# Shaping a nanobody against a UrcA family protein

A tyrosine on one of the target's helices touches all three binding loops (CDRs) of the starting nanobody, which also pairs backbone to backbone with a nearby target strand. The target is a UrcA family protein from Sinirhodobacter populi. Every structure and outcome here is computed, and none is measured in an assay.

Target sequence: MAAVRHIAGLVLPALLASGMARAQDAAPEPPKEEIAYLGIETRMIDPELVEMRAALKGGASDEAITAYLRCAVAQYALIRGMDTARQIRTVVSERFGKWTGEAVYMIGKGHPRGFDRVEAQEMVGECAVKGIPTV

Starting nanobody: QVQLQESGGGLVQAGGSLRLSCAASGTSFGLYDMGWYRQAPGKQREWVAGILFNGIAEYADFVKGRFTISRDNAKNTVFLQMNSLKPEDTAVYYCNRGLFGRSEGNGPWGKGTQVTVSS

Numbering runs sequentially along each chain and follows no antibody scheme. Each variant mutates the baseline, meaning the best nanobody so far, and is compared with it.

## CDR3 and the target strand

What do R102N and N106M do? In CDR3, R102 grazes target Y37, L38, G39 and P133, while N106 rests against target E41.

Prediction: Computed binding goes down sharply. No reliable pose emerges, so contacts cannot explain the loss.

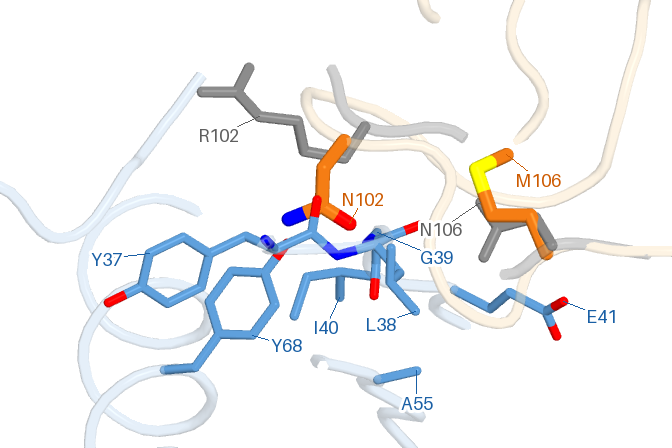
R102N and N106M on the baseline pose near target Y37 to E41, with old side chains gray, new ones orange and target residues blue. Each close-up shows one of several predicted models, with close polar atoms joined by dashes; the text follows the consensus of the predictions, so the two can differ.

How does a variant with L52I, F100Y, E104K and N106Y fare? L52 in CDR2 leans on target helix residues Y76, I79 and R80. In CDR3, F100 meets target I40, A72, Y76 and V135, E104 meets target L38, and N106 meets target E41.

Prediction: It is far inferior by the score. The model cannot place it with confidence, and no one mutation can be blamed.

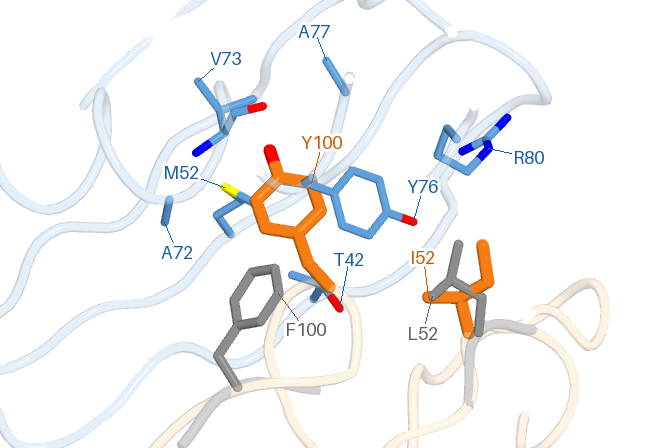
F100Y and L52I on the baseline pose near target A72, Y76 and R80.

What about E58R, G98A, R102G and N106M? E58 in CDR2 lies against target I79. G98 skims target I40 to T42, R102 grazes the strand around target L38, and N106 touches target E41.

Prediction: This variant strongly outperforms in silico and becomes the baseline. M106 spreads over target G39, E41, R53, A54 and A55, and binder L99 gains a backbone hydrogen bond with target I40. R58 stays on target I79, while A98 and G102 make only light contact. Flexible, nonpolar methionine plausibly suits the strand surface, but the first variant also has N106M, so the gain belongs to the combination.

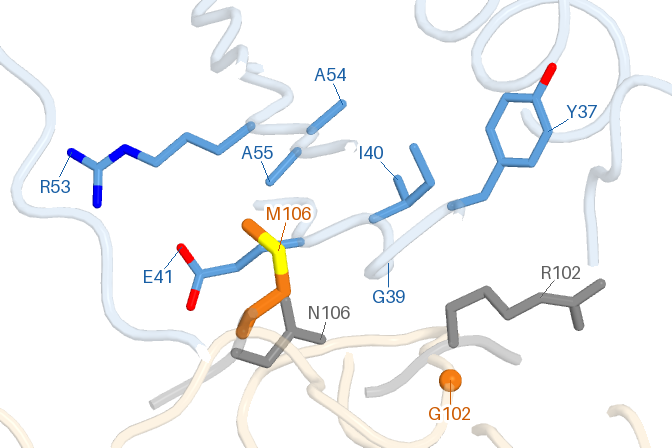
N106M and R102G beside target Y37, G39 to E41 and R53 to A55.

Where do F53E, F100M, G101W and M106W lead? F53 in CDR2 sits on target M44 and R80. F100 has a backbone hydrogen bond with target I40 and touches target V135. G101 brushes target L38 and G39, and M106 covers its new patch.

Prediction: The variant is expected to be a weaker binder. E53 forms a salt bridge with target R80, and binder Y32 reaches target E41. However, M100 and W101 make only glancing contact, W106 no longer packs against target G39, and binder G105 loses its backbone bond with target L38. Looser strand pairing may outweigh the new charge pair.

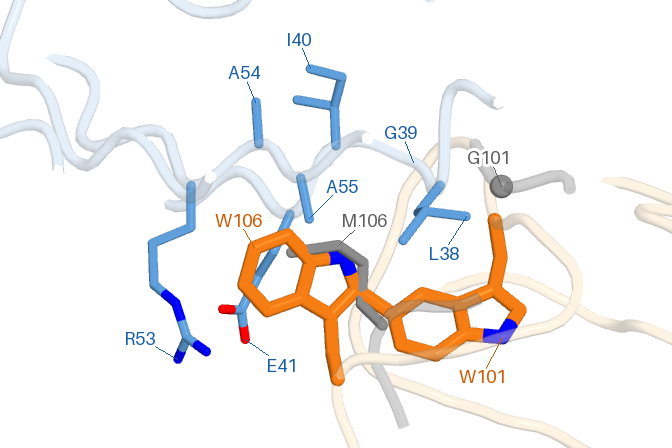
M106W and G101W beside target L38 to E41 and R53 to A55.

## Around target T42 and Y76

What follows from D33K and G101P? D33 in CDR1 pairs with the backbone of target T42 and also hydrogen-bonds to target T42 and Y76. G101 lightly touches target L38 and G39.

Prediction: The pair is predicted to diminish binding greatly, and no dependable pose results. Lysine cannot accept hydrogen bonds through its side chain as aspartate does, and proline restricts the loop, so either could be responsible.

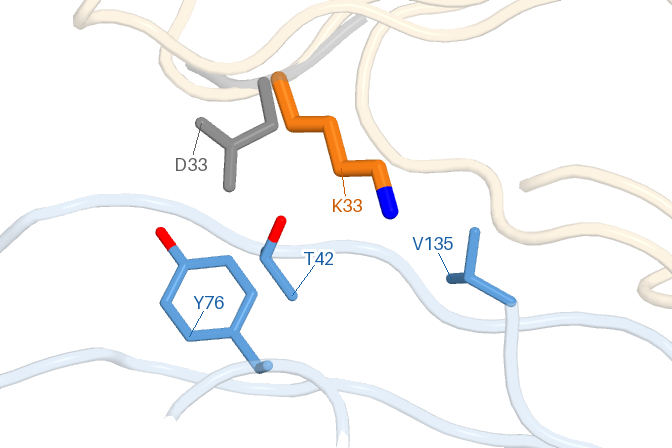
D33K on the baseline pose near target T42, Y76 and V135.

How do R97Y and L99V compare with the baseline? R97 in CDR3 forms a salt bridge with target E41, though it lies near the like charge of target R53. L99 bonds to the backbone of target I40 and nestles against target Y76 and V135.

Prediction: They underperform badly in silico. The pose shifts, leaving Y97 and V99 only skimming the strand near target T42. Binder F100 gains target Y76, but D33 loses its backbone bond, L52 leaves target R80 and M106 leaves target G39. The original charge pair and leucine probably help hold the loop in register.

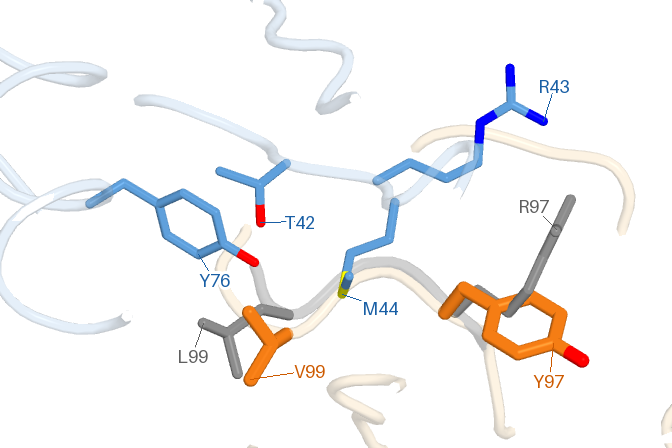
L99V and R97Y near target T42 to M44 and Y76, with the baseline laid onto the new pose.

What happens with L31R and G101E? L31 in CDR1 rests on target R43 and pairs with the backbone of target M44. G101 has only its faint contact with target L38 and G39.

Prediction: Computed binding stays about level, and the baseline stands. R31 keeps the backbone pairing, lies against target M44 and adds hydrogen bonds to the backbone of target M44 and I45. E101 just brushes target Y68. The extra bonds bring no clear net gain.

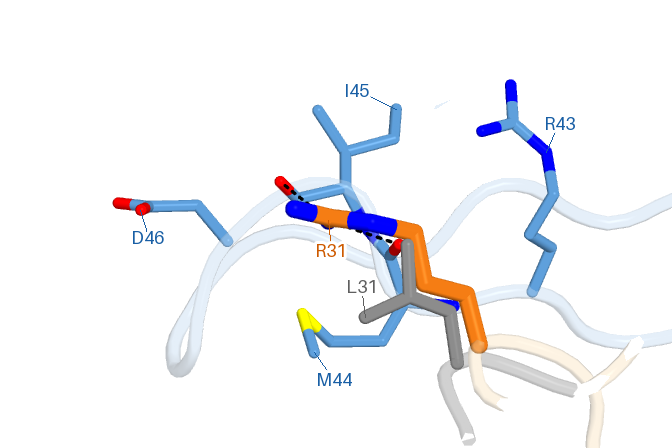
L31R beside target R43, M44, I45 and D46.

## The target helix and its neighbors

What is the effect of L52T and F53W? L52 contacts target Y76, I79 and R80, and F53 spans target M44 and R80.

Prediction: Computed binding goes down steeply, with no trustworthy pose. Threonine offers the helix less nonpolar surface, and tryptophan needs more room. Like the earlier isoleucine, threonine also branches close to the backbone, which may fit poorly here.

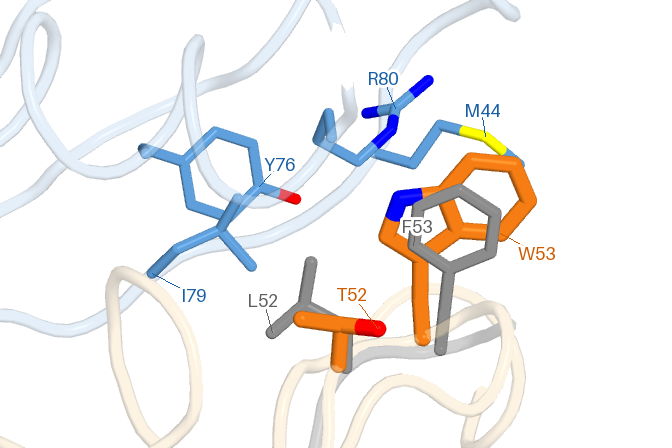
F53W and L52T on the baseline pose near target M44, Y76, I79 and R80.

What do I56F and R58S bring? Both positions are in CDR2, where I56 grazes target I79 and R58 lies against it.

Prediction: A far weaker binder is expected, and its placement is uncertain. Serine may be too short to cover target I79, though the larger ring at 56 could also interfere.

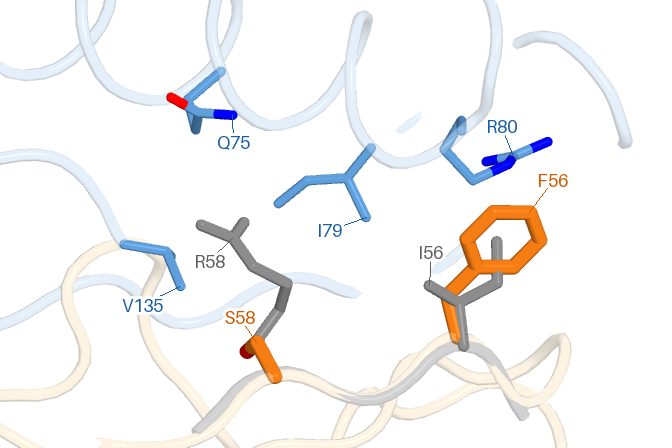
R58S and I56F on the baseline pose near target Q75, I79, R80 and V135.

And D33N with I56L? D33 hydrogen-bonds to target T42 and Y76, while I56 sits at the edge of target I79.

Prediction: The variant is markedly inferior by the score and has no credible pose. Asparagine keeps aspartate's shape but drops its charge and turns one acceptor into a donor. That may matter between two target hydroxyls, although I56L is not tested separately.

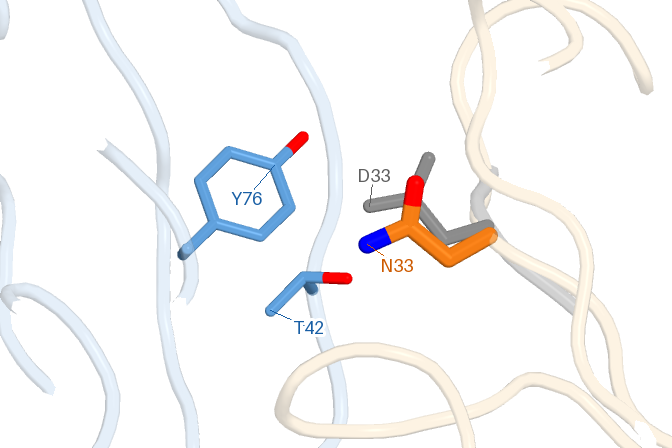
D33N on the baseline pose near target T42 and Y76.

How does the set I56V, R58K, S103D and G107F perform? I56 and R58 border target I79. S103 and G107 in CDR3 have no lasting contact with the target.

Prediction: It underperforms heavily in silico, again without a settled pose. Keeping a positive charge at 58 is not enough in this combination. The CDR3 mutations might alter the loop's shape, but the cause is unresolved.

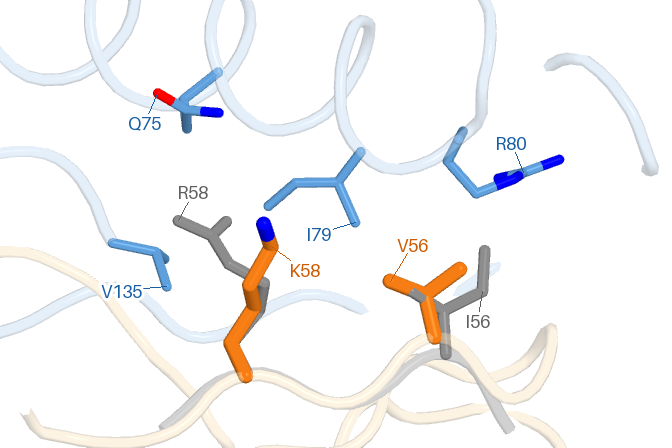
R58K and I56V on the baseline pose near target Q75, I79, R80 and V135.

What comes of D33Y and G107A? D33 sits against target T42 and Y76, and G107 makes no regular contact.

Prediction: These mutations are predicted to diminish binding severely, leaving no convincing pose. A tyrosine ring may crowd the space aspartate fills, and alanine may restrict a turn that glycine allows.

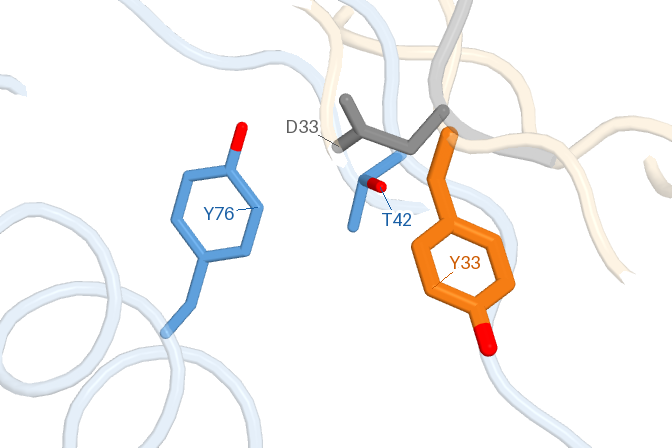
D33Y on the baseline pose near target T42 and Y76.

## Along the strand from target L38 to M44

What results from F53D, A98L, G101N and E104V? F53 touches target M44 and R80, A98 skims target I40 and E41, and G101 skims target L38 and G39. E104 rests on target L38 and forms a salt bridge with target K57.

Prediction: Computed binding goes down by a wide margin. D53 makes a salt bridge with target R80, N101 reaches target Y68, P133 and T134, and F100 gains target Y76. But L98 only brushes the strand, V104 loses contact, D33 and L99 lose their backbone bonds, and L99 leaves target Y76. The new contacts seem a poor trade for strand pairing.

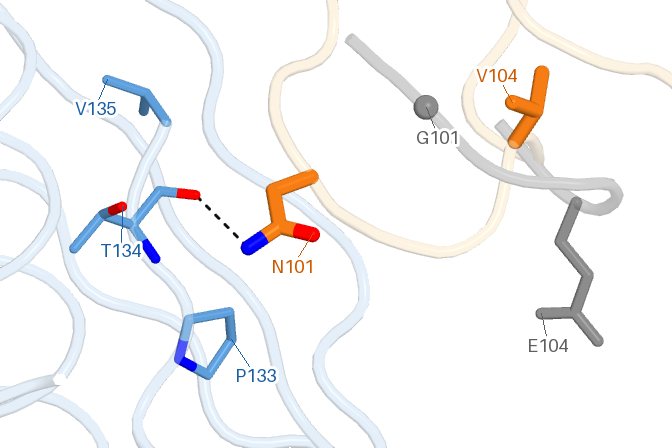
G101N and E104V near target P133 to V135, with the baseline laid onto the new pose.

What about R97T and L99D? R97 pairs its charge with target E41. L99 bonds to the backbone of target I40 and touches target Y76 and V135.

Prediction: The variant is expected to be a much weaker binder, and no firm pose is found. Threonine cannot make the salt bridge, and aspartate would bring a charge to a largely nonpolar spot. Either could be costly.

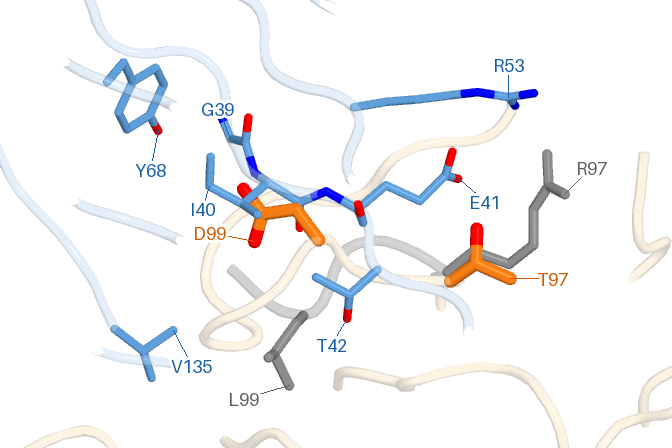
L99D and R97T on the baseline pose near target G39 to T42, R53 and V135.

How do L31G and G102N fare? L31 touches target R43 and bonds to the backbone of target M44. G102 grazes target Y37 and L38.

Prediction: The pair is superior by the score and is carried forward. G31 gives up the contact with target R43 but keeps the backbone bond, and N102 still only grazes the strand. These contacts do not explain the gain. N102 also appears in the first variant, so its effect may depend on the surrounding sequence.

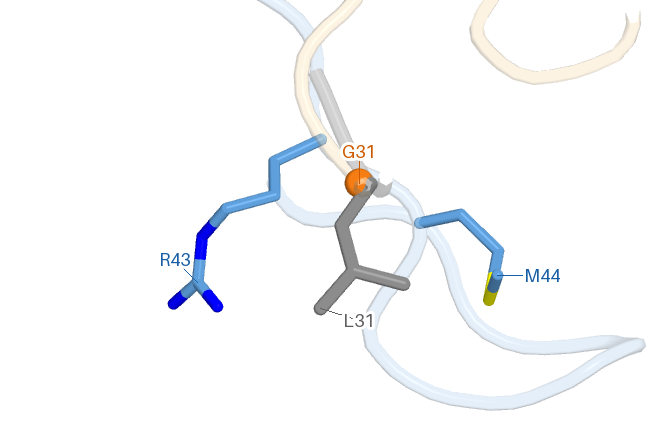
L31G beside target R43 and M44.

What do A98L and E104N do? A98 lightly touches target I40 and E41, and in this baseline E104 only brushes target L38.

Prediction: They underperform greatly in silico. L98 and binder Y32 now press on target E41, M106 loses that contact, and N104 has no stable partner. Leucine may crowd the strand, but both variants with A98L also remove E104, so the effects cannot be separated.

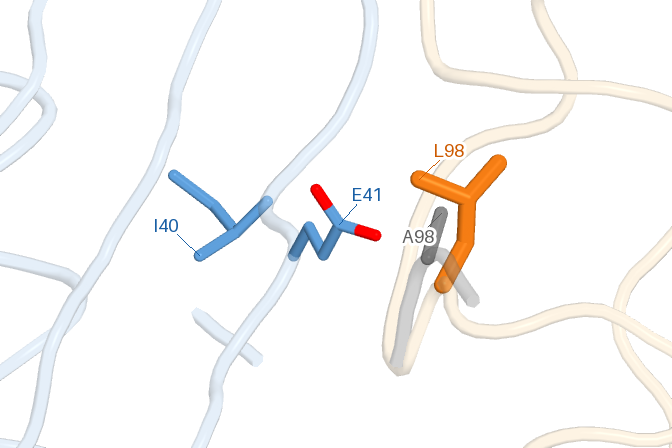
A98L beside target I40 and E41.

Where do F100Y and N102H lead? F100 bonds to the backbone of target I40 and contacts target I40, I79, T134 and V135. N102 skims target Y37 and L38.

Prediction: Together they are predicted to boost binding, and both are kept. Y100 retains the backbone bond and the contact with target V135. H102 adds a backbone bond with target L38, and E104 regains its salt bridge with target K57. Longer strand pairing is a likely reason. F100Y also appears in the second variant, which suggests that context matters.

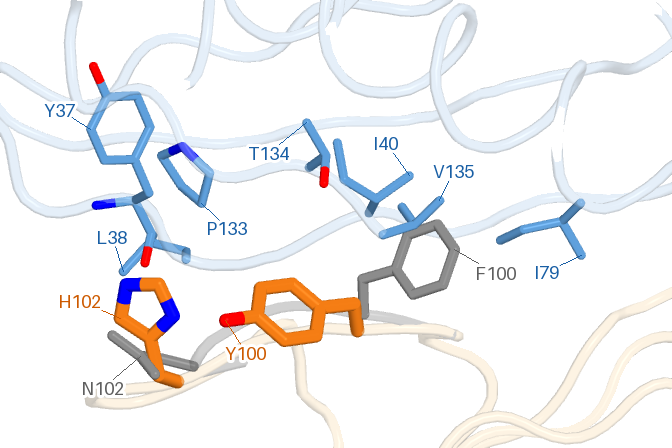
F100Y and N102H beside target Y37, L38, I40, I79 and P133 to V135.

## What this target favors

The best design carries L31G, E58R, G98A, F100Y, R102H and N106M. It has a confidently modelled interface and is expected to be a far stronger binder than the starting nanobody.

Final nanobody: QVQLQESGGGLVQAGGSLRLSCAASGTSFGGYDMGWYRQAPGKQREWVAGILFNGIARYADFVKGRFTISRDNAKNTVFLQMNSLKPEDTAVYYCNRALYGHSEGMGPWGKGTQVTVSS

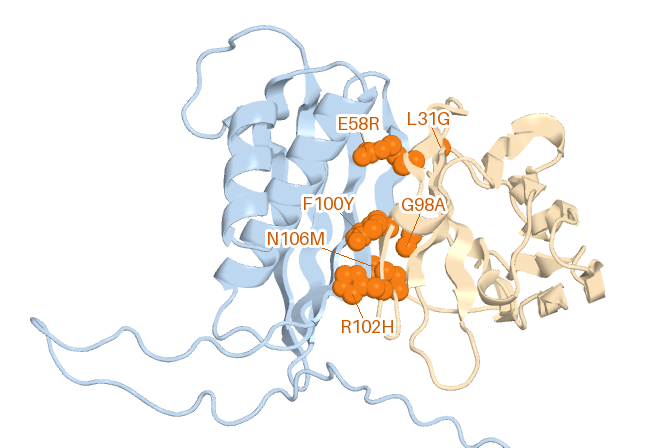
The final complex, with the target pale blue, the nanobody pale orange and side chains that differ from the start as orange spheres.

The predictions favor backbone pairing along the target strand: binder G31 with target M44, D33 with T42, L99 and Y100 with I40, and H102 with L38. Position 31 needs no side chain for this, whereas 33 appears to need a small acid that can bond to target T42 and Y76.

Against the helix, they favor leucine at binder positions 52 and 99, phenylalanine at 53, and arginine at 58, which lies on target I79 and bonds to the backbone of target V135. In CDR3, they favor an aromatic ring at 100 against target V135, a flexible nonpolar chain at 106 across target G39, E41 and R53 to A55, and opposite charges at 97 and 104 for target E41 and K57.

They disfavor replacing D33, L52, I56, R97 or L99, putting leucine at 98, and gaining a salt bridge at 53 while losing strand pairing. Every variant combines mutations, so these preferences for single positions remain inferences.